The binder covers a largely helical, acidic face of an acyl carrier protein from Sphingomonadaceae, where aspartates and glutamates lie among exposed leucines and valines. The binder is an antibody Fv, and residues are numbered sequentially along each chain shown. All structures and outcomes here are computed predictions, and none comes from an assay.

Target sequence: MTPADRTRRILREHLGVDAEQLTDDAHLADDLGADSLDPVELALAVEDEFSITVTDDETAACTTVGDWIKLVEGRVG

Starting design: VH: EVQLVESGGGLVQPGGSLRLSCAASGFTSSFGLMHWVRQAPGKGLEWVASIFAKISMTYYADSVKGRFTISADTSKNTAYLQMNSLRAEDTAVYYCARSAGRRGFEYWGQGTLVTVSS VL: DIQMTQSPSSLSASVGDRVTITCRASQSINNGLAWYQQKPGKAPKLLIYSASKLASGVPSRFSGSRSGTDFTLTISSLQPEDFATYYCQQRYNGVFTFGQGTKVEIK

Folding the sequences together gives this model.
Amino acid sequence: MTPADRTRRILREHLGVDAEQLTDDAHLADDLGADSLDPVELALAVEDEFSITVTDDETAACTTVGDWIKLVEGRVG
Amino acid sequence: EVQLVESGGGLVQPGGSLRLSCAASGFTSSFGLMHWVRQAPGKGLEWVASIFAKISMTYYADSVKGRFTISADTSKNTAYLQMNSLRAEDTAVYYCARSAGRRGFEYWGQGTLVTVSS
Amino acid sequence: DIQMTQSPSSLSASVGDRVTITCRASQSINNGLAWYQQKPGKAPKLLIYSASKLASGVPSRFSGSRSGTDFTLTISSLQPEDFATYYCQQRYNGVFTFGQGTKVEIK
């Protein structure tokens, strides 16, 4: 699976949403129902899956599905 | 197979202390929340405390704040609940549980009984 | 904090009945609601997560739904093994509150 596919899987499984809802412009909070705990847990899941470090500032900047995908793609090259 | 095993329950006097342990095994992910949930005899479930073990971020129910401390040792895959200033109303079976994301508490231990009585 | 009001406290039903249990959250929790089944002397078992998603290995007669802050667990055709106590649980910003439970008994 591509890094983007793996990232979408993490988001789908973590947020409990359908794959069709995971458009790149979908907002985690507004469109997908994330609360303040979800970004923290998503960052930990992404760090574990890709063996990368995600800072608090980077987590806060990832407000959409596309933001997370771009973060991961920029790190795993 | 995934397993959570609680230990450390027993009889303790009011005002006393007790430390519970929850040993986790068989998990393929190093992330997620560990939880303590208690159930008094004949009563419902009450969430007590949670920890993100990897970053030691903790959450407590109001009923136990200042008296209970949740902690973890990631090298042993073990979570702990330090219970101080125990009261009779703390008498319960204490369950350990684990969750990932919005999937709820998917894994539970068998429970350990704490009795607070003079 | 968020209060969960679960109703009814108990109900009696026959095998084959459709059973409905409700939880109301005192404020929005989005889809952060789970349902659990507990039999005497056993740990709870997850049934439904994210309001409506069926947990692994759970029979399809169980379903969950949401309307605003009102959440419903439905058992479409009650089976003998479904007599148990059911709990809802909210997840919101690091708080994991359970409802008080609903005992389902055989009529």
């Amino acid at each position: 699976m591509t890094p983007a596919d793996r990232t979408r899987r993490i988001l789908r499984e973590h947020l409990g949403v359908d794959a069709e809802q995971l458009t790149d412009d979908a907002h985690l909070a507004d469109d997908l129902g994330a609360d303040s705990l979800d970004p923290v847990e998503l960052a930990l899941a992404v760090e574990d899956e890709f063996s990368i470090t995600v800072t608090d500032d980077e987590t806060a900047a990832c407000t959409t599905v596309g933001d997370w995908i771009k973060l991961v793609e920029g790190r795993v090259g | 197979e995934v397993q959570l095993v609680e230990s450390g329950g027993g009889l303790v006097q009011p005002g006393g202390s007790l430390r519970l342990s929850c040993a986790a095994s068989g998990f393929t992910s190093s992330f997620g929340l560990m939880h303590w949930v208690r159930q008094a005899p004949g009563k419902g479930l009450e969430w007590v405390a949670s920890i993100f073990a990897k970053i030691s971020m903790t959450y407590y129910a109001d009923s136990v704040k200042g008296r209970f401390t949740i902690s973890a040792d990631t090298s042993k895959n073990t979570a702990y609940l330090q219970m101080n200033s125990l009261r009779a109303e703390d008498t319960a079976v204490y369950y350990c549980a684990r969750s990932a994301g919005r999937r709820g508490f998917e894994y539970w231990g068998q429970g350990t009984l704490v009795t607070v009585s003079s | 904090d968020i209060q969960m009001t679960q109703s009814p406290s108990s109900l009696s039903a026959s095998v084959g009945d459709r059973v409905t249990i409700t939880c109301r959250a005192s404020q929005s929790i989005n889809n952060g609601l789970a349902w659990y089944q507990q039999k005497p002397g056993k740990a709870p078992k997850l049934l439904i997560y994210s309001a409506s998603k069926l947990a692994s290995g759970v029979p399809s007669r169980f379903s969950g739904s949401r309307s605003g802050t009102d959440f419903t667990l439905t058992i479409s055709s009650l089976q003998p093994e479904d007599f148990a106590t059911y709990y809802c649980q909210q997840r919101y910003n690091g708080v994991f509150t359970f409802g008080q439970g609903t005992k389902v008994e055989i009529k």

At the start, heavy-chain F31, F52 and I55 gather around target L44, while heavy-chain R102 and light-chain R91 face the acidic stretch from target D35 to E41. Each variant is made from the working design, the best so far, and compared with it.

Q: What does light-chain R91K+F96Y do?

A: It brings a large predicted loss. In CDR-L3, R91 forms salt bridges with target D35, D38 and E41 and rests against L37, which light-chain F96 only grazes. The variant cannot be placed on the target with confidence, so its contacts are unknown. Lysine may be unable to span the carboxylates as arginine does, but the added tyrosine hydroxyl could also be responsible.

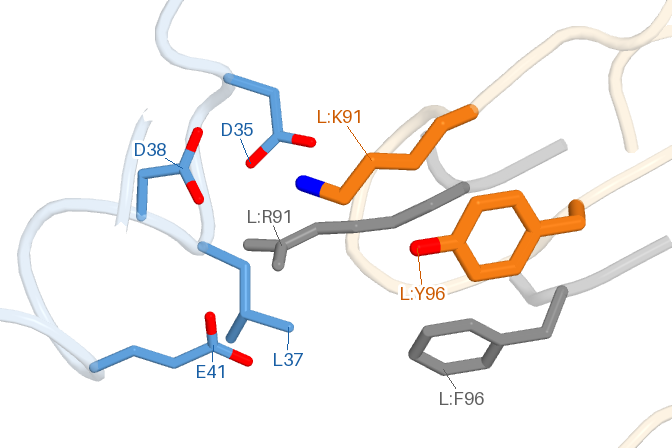
Light-chain R91K+F96Y near target D35, L37, D38 and E41, with old side chains in gray, new ones in orange and target residues in blue. Throughout, dashed lines are the polar contacts of just the one model drawn; the text goes by what most predictions agree on, which may be fewer bonds.

Q: How does heavy-chain G101A fare?

A: It is predicted to be strongly deleterious. This CDR-H3 position keeps its backbone hydrogen bond to target E41, the new methyl group meets target H14, and light-chain Y92 gains contact with target D35. These contacts do not explain the loss. Possibly the loop needs a backbone shape that glycine adopts more easily.

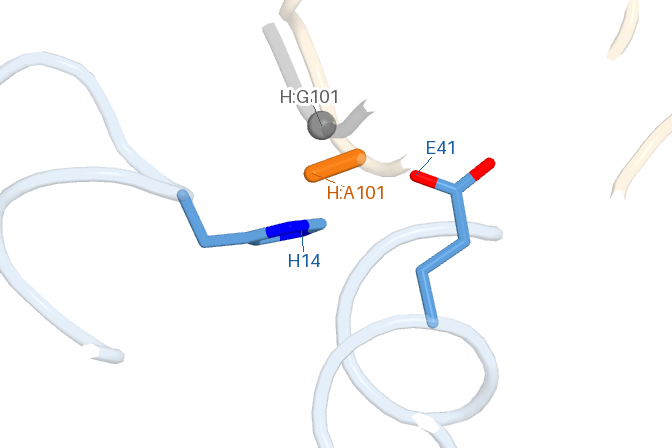
Heavy-chain G101A beside target H14 and E41.

Q: What about light-chain N30R?

A: The variant is less likely to bind, by the model. N30, in CDR-L1, lies against target G33 and hydrogen-bonds to its backbone. Arginine still touches G33 but bonds to the backbone of A34 instead. It finds no salt bridge, which suggests that extra positive charge is not enough, even on an acidic target.

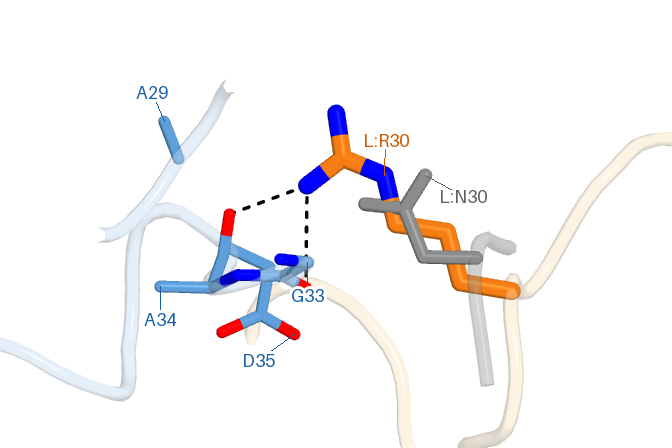
Heavy on backbone atoms or not, light-chain N30R is shown with target A29, G33, A34 and D35.

Q: What follows from heavy-chain A100L?

A: The mutation is predicted to be neutral. Alanine at this CDR-H3 position only brushes target E41, and leucine does the same. The extra bulk apparently finds nothing to fill, and A100 stays.

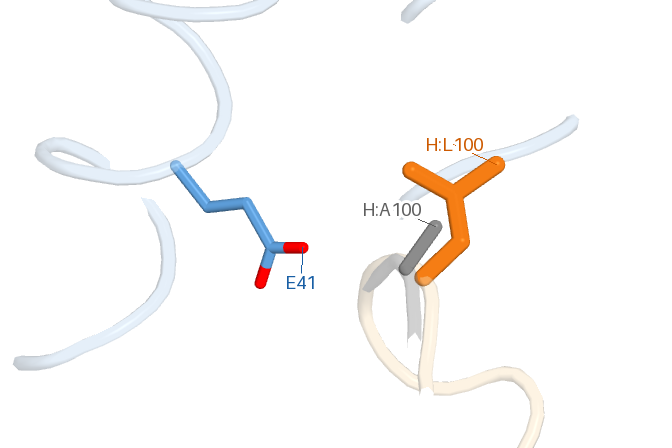
Heavy-chain A100L near target E41.

Q: How does heavy-chain F31Y compare?

A: It is superior by the score and becomes the working design. In CDR-H1, phenylalanine lies on target L44, A45 and D48, whereas tyrosine lies on E41, L44 and A45. The ring keeps its hydrophobic footing, and the hydroxyl may suit the acidic border of this patch, although no new hydrogen bond appears.

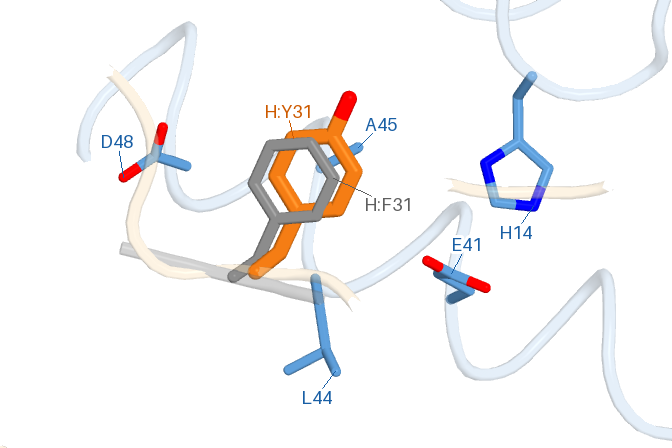
Heavy-chain F31Y with target H14, E41, L44, A45 and D48.

Q: What happens with heavy-chain L33R?

A: The model predicts a large loss. Neither leucine nor arginine at this CDR-H1 position does more than skim target L37 and E41, so the charge gains no partner. Heavy-chain K54 picks up contact with target L44, but heavy-chain I55 loses it, and light-chain R91 comes off target L37. The long, charged side chain probably disturbs its neighbors.

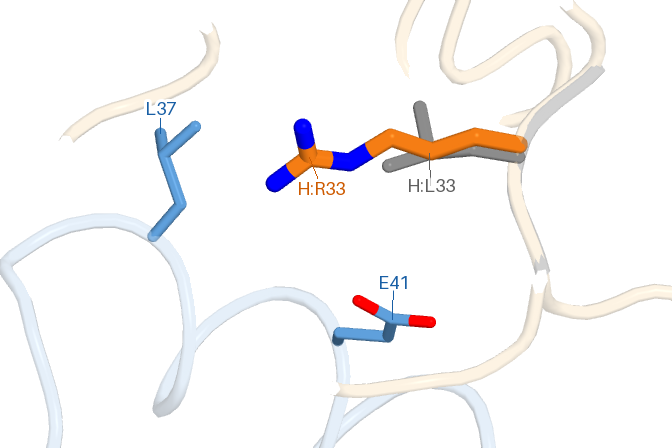
Heavy-chain L33R near target L37 and E41.

Q: What is the effect of heavy-chain R103Q?

A: It is predicted to be harmless, without improving anything. Arginine in CDR-H3 leans on target E13, while glutamine has only faint contact with E13 and H14. Meanwhile, heavy-chain K54 and M57 settle against target L44 and V40, respectively. This charge seems dispensable, though the working design keeps R103.

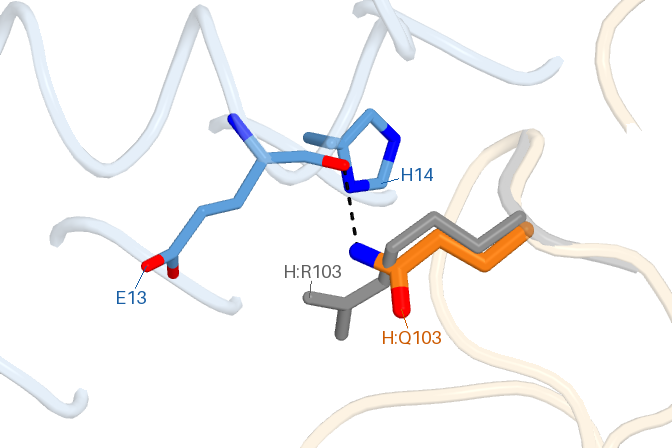
Heavy-chain R103Q beside target E13 and H14.

Q: How does light-chain R91S turn out?

A: It is inferior by the score. In the working design, R91 pairs with target D35 and D38 and covers L37. Serine is short and uncharged and scarcely reaches D35, and a new contact between heavy-chain Y31 and target D48 does not compensate. With R91 changed alone, this variant supports the inference that its reach and charge matter.

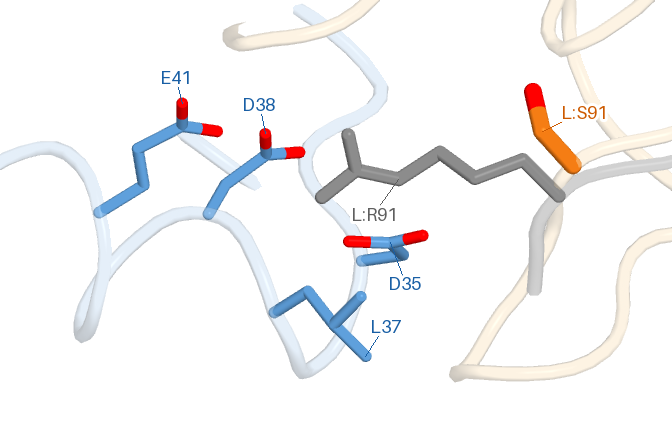
Light-chain R91S with target D35, L37, D38 and E41.

Q: What does heavy-chain S30H change?

A: Predicted binding is about the same, and S30 remains. Both serine and histidine sit in CDR-H1 just within reach of target D48. Heavy-chain M57 gains contact with target V40, but the histidine itself adds no firm interaction.

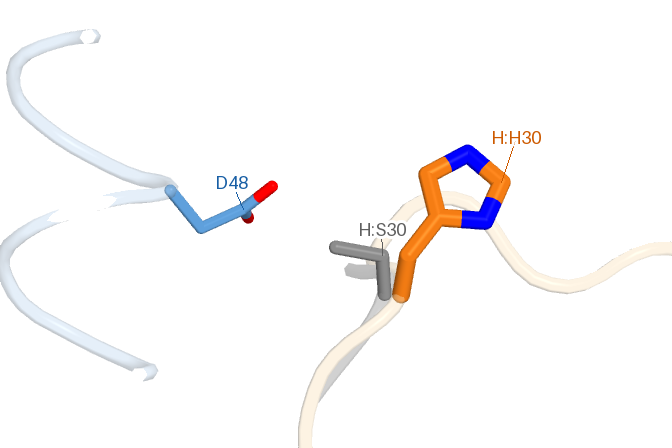
Heavy-chain S30H near target D48.

Q: What comes of heavy-chain I55W+M57L?

A: The pair is predicted to be harmful. In CDR-H2, I55 rests on target L44, whereas tryptophan rests on V40, and position 57 stays only loosely against V40. Heavy-chain F52 loses target L37. Heavy-chain L33 gains target E41, and heavy-chain K54 gains packing on target L44 and a salt bridge to E47. The bulky indole may shift the loop unfavorably, but the effects of the two mutations cannot be separated.

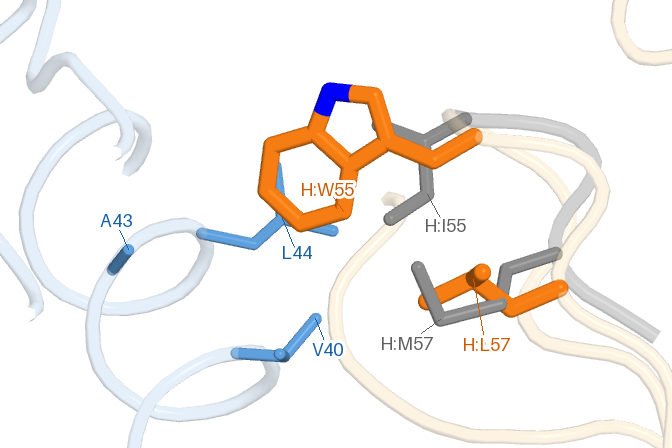
Heavy-chain I55W+M57L with target V40, A43 and L44.

Q: And heavy-chain S29Q?

A: This mutation is predicted to be neutral and is not kept. Serine and glutamine alike make only glancing contact with target D48. As at neighboring position 30, the rim of CDR-H1 appears tolerant of a larger polar side chain.

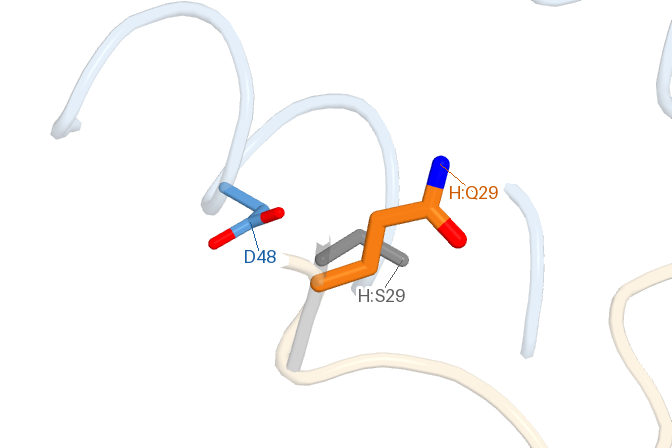
Heavy-chain S29Q near target D48.

Q: Where does heavy-chain F52L lead?

A: It gives a predicted gain and is carried forward. Phenylalanine in CDR-H2 spreads over target L37, V40, E41 and L44, while leucine touches only E41 and L44. Around it, heavy-chain L33 now meets target E41 and heavy-chain M57 meets target V40, although heavy-chain I55 leaves target L44. A smaller hydrophobic side chain may let its neighbors fit more closely against the helix.

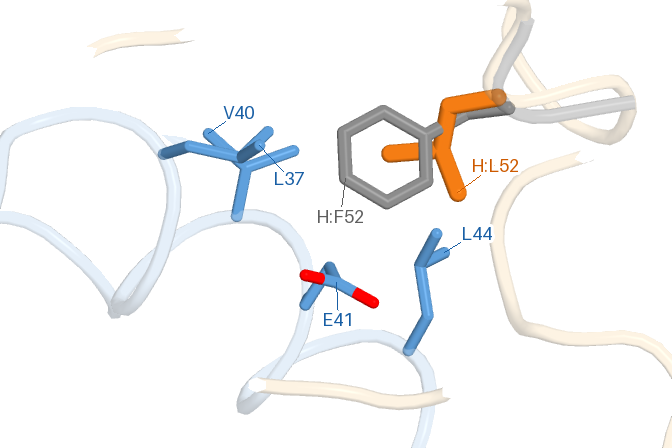
Heavy-chain F52L with target L37, V40, E41 and L44.

Q: What is the result of heavy-chain R102K plus light-chain Y92L (R102K+Y92L)?

A: The variant is more likely to bind, by the model, and both mutations join the working design. Like arginine, K102 in CDR-H3 makes a backbone-to-backbone hydrogen bond with target H14, lies on L15 and forms a salt bridge with D38. It gives up the salt bridge to D35 and the packing on D38, and adds a hydrogen bond to the backbone of G33. In CDR-L3, L92 largely withdraws from target D35, which Y92 lay against. Lysine may fit this niche well, but neither mutation can be credited alone.

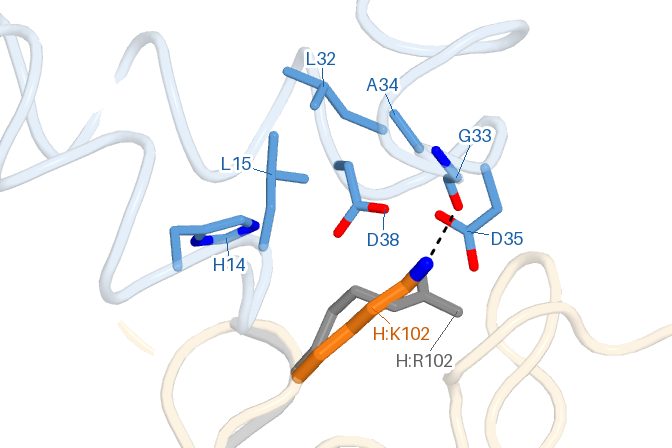
Heavy-chain R102K with target H14, L15, L32, G33, A34, D35 and D38.

Q: How does heavy-chain Y59V plus light-chain N93Q (Y59V+N93Q) perform?

A: It is far inferior by the score. Y59 in CDR-H2 covers target L37, and valine makes no lasting contact. Heavy-chain M57 moves from target V40 to L37, and heavy-chain L52 loses target E41. In CDR-L3, Q93 preserves the hydrogen bonds that N93 makes with target D35 and S36. The missing ring is thus the likelier cause, though it is not tested separately.

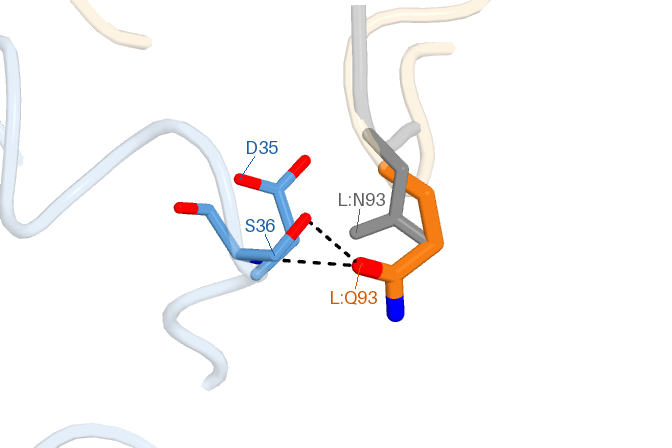
Light-chain N93Q beside target D35 and S36.

Q: What does light-chain G94L do?

A: It is predicted to be very harmful. Glycine in CDR-L3 lightly touches target L37, and leucine finds no stable contact at all. Heavy-chain K102 gains a salt bridge to target D35, but heavy-chain L52 loses target E41, and light-chain N31 loses its hydrogen bond to the backbone of target L15. Such scattered changes suggest that a side chain here reshapes the loop or tilts the binder.

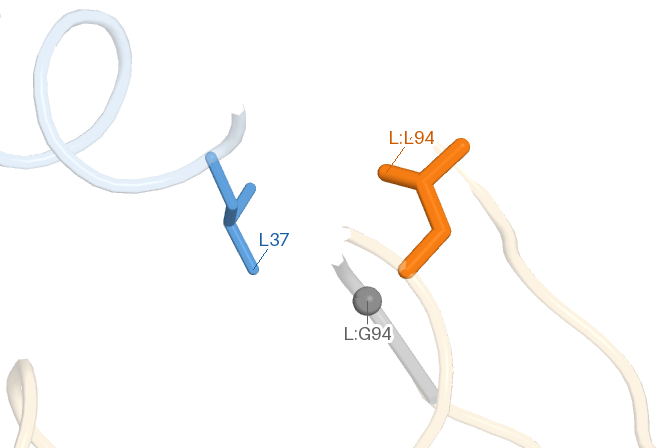
Light-chain G94L near target L37.

The best design overall carries heavy-chain F31Y+F52L+R102K and light-chain Y92L. It is predicted to bind far better than the start, and its interface is modelled with confidence.

Final design: VH: EVQLVESGGGLVQPGGSLRLSCAASGFTSSYGLMHWVRQAPGKGLEWVASILAKISMTYYADSVKGRFTISADTSKNTAYLQMNSLRAEDTAVYYCARSAGKRGFEYWGQGTLVTVSS VL: DIQMTQSPSSLSASVGDRVTITCRASQSINNGLAWYQQKPGKAPKLLIYSASKLASGVPSRFSGSRSGTDFTLTISSLQPEDFATYYCQQRLNGVFTFGQGTKVEIK

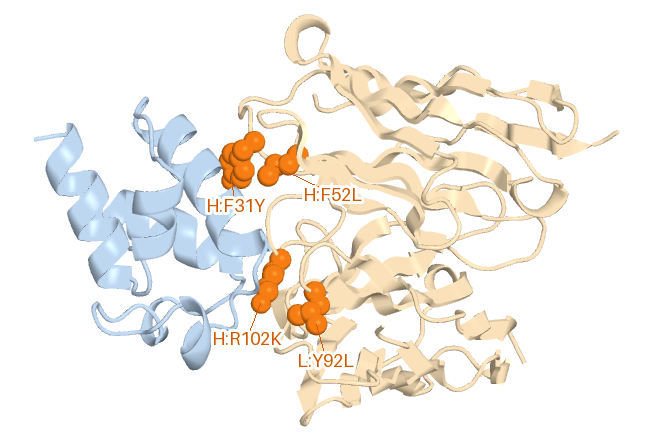
The final complex, with the target in pale blue, the binder in pale orange and side chains that differ from the start as orange spheres.

On this target, the predictions favor positive charges that reach specific carboxylates. Light-chain R91 engages target D35, D38 and E41, and heavy-chain K102 meets target D38. In the final model, heavy-chain K54 and light-chain K53 also pair with target E47 and D18, respectively, though neither is varied. Small amides at light-chain 30, 31 and 93 line the target's loops.

Along the helix from target L37 to D48, the predictions favor well-fitted hydrophobic cover: tyrosine at heavy-chain 31, leucine at heavy-chain 33 and 52, and probably tyrosine at heavy-chain 59. Heavy-chain 29, 30, 100 and 103 tolerate the substitutions tried, with no predicted gain. The predictions argue against replacing the glycines at heavy-chain 101 and light-chain 94, shortening light-chain R91, or adding arginine where it finds no acidic partner, as at heavy-chain 33 and light-chain 30.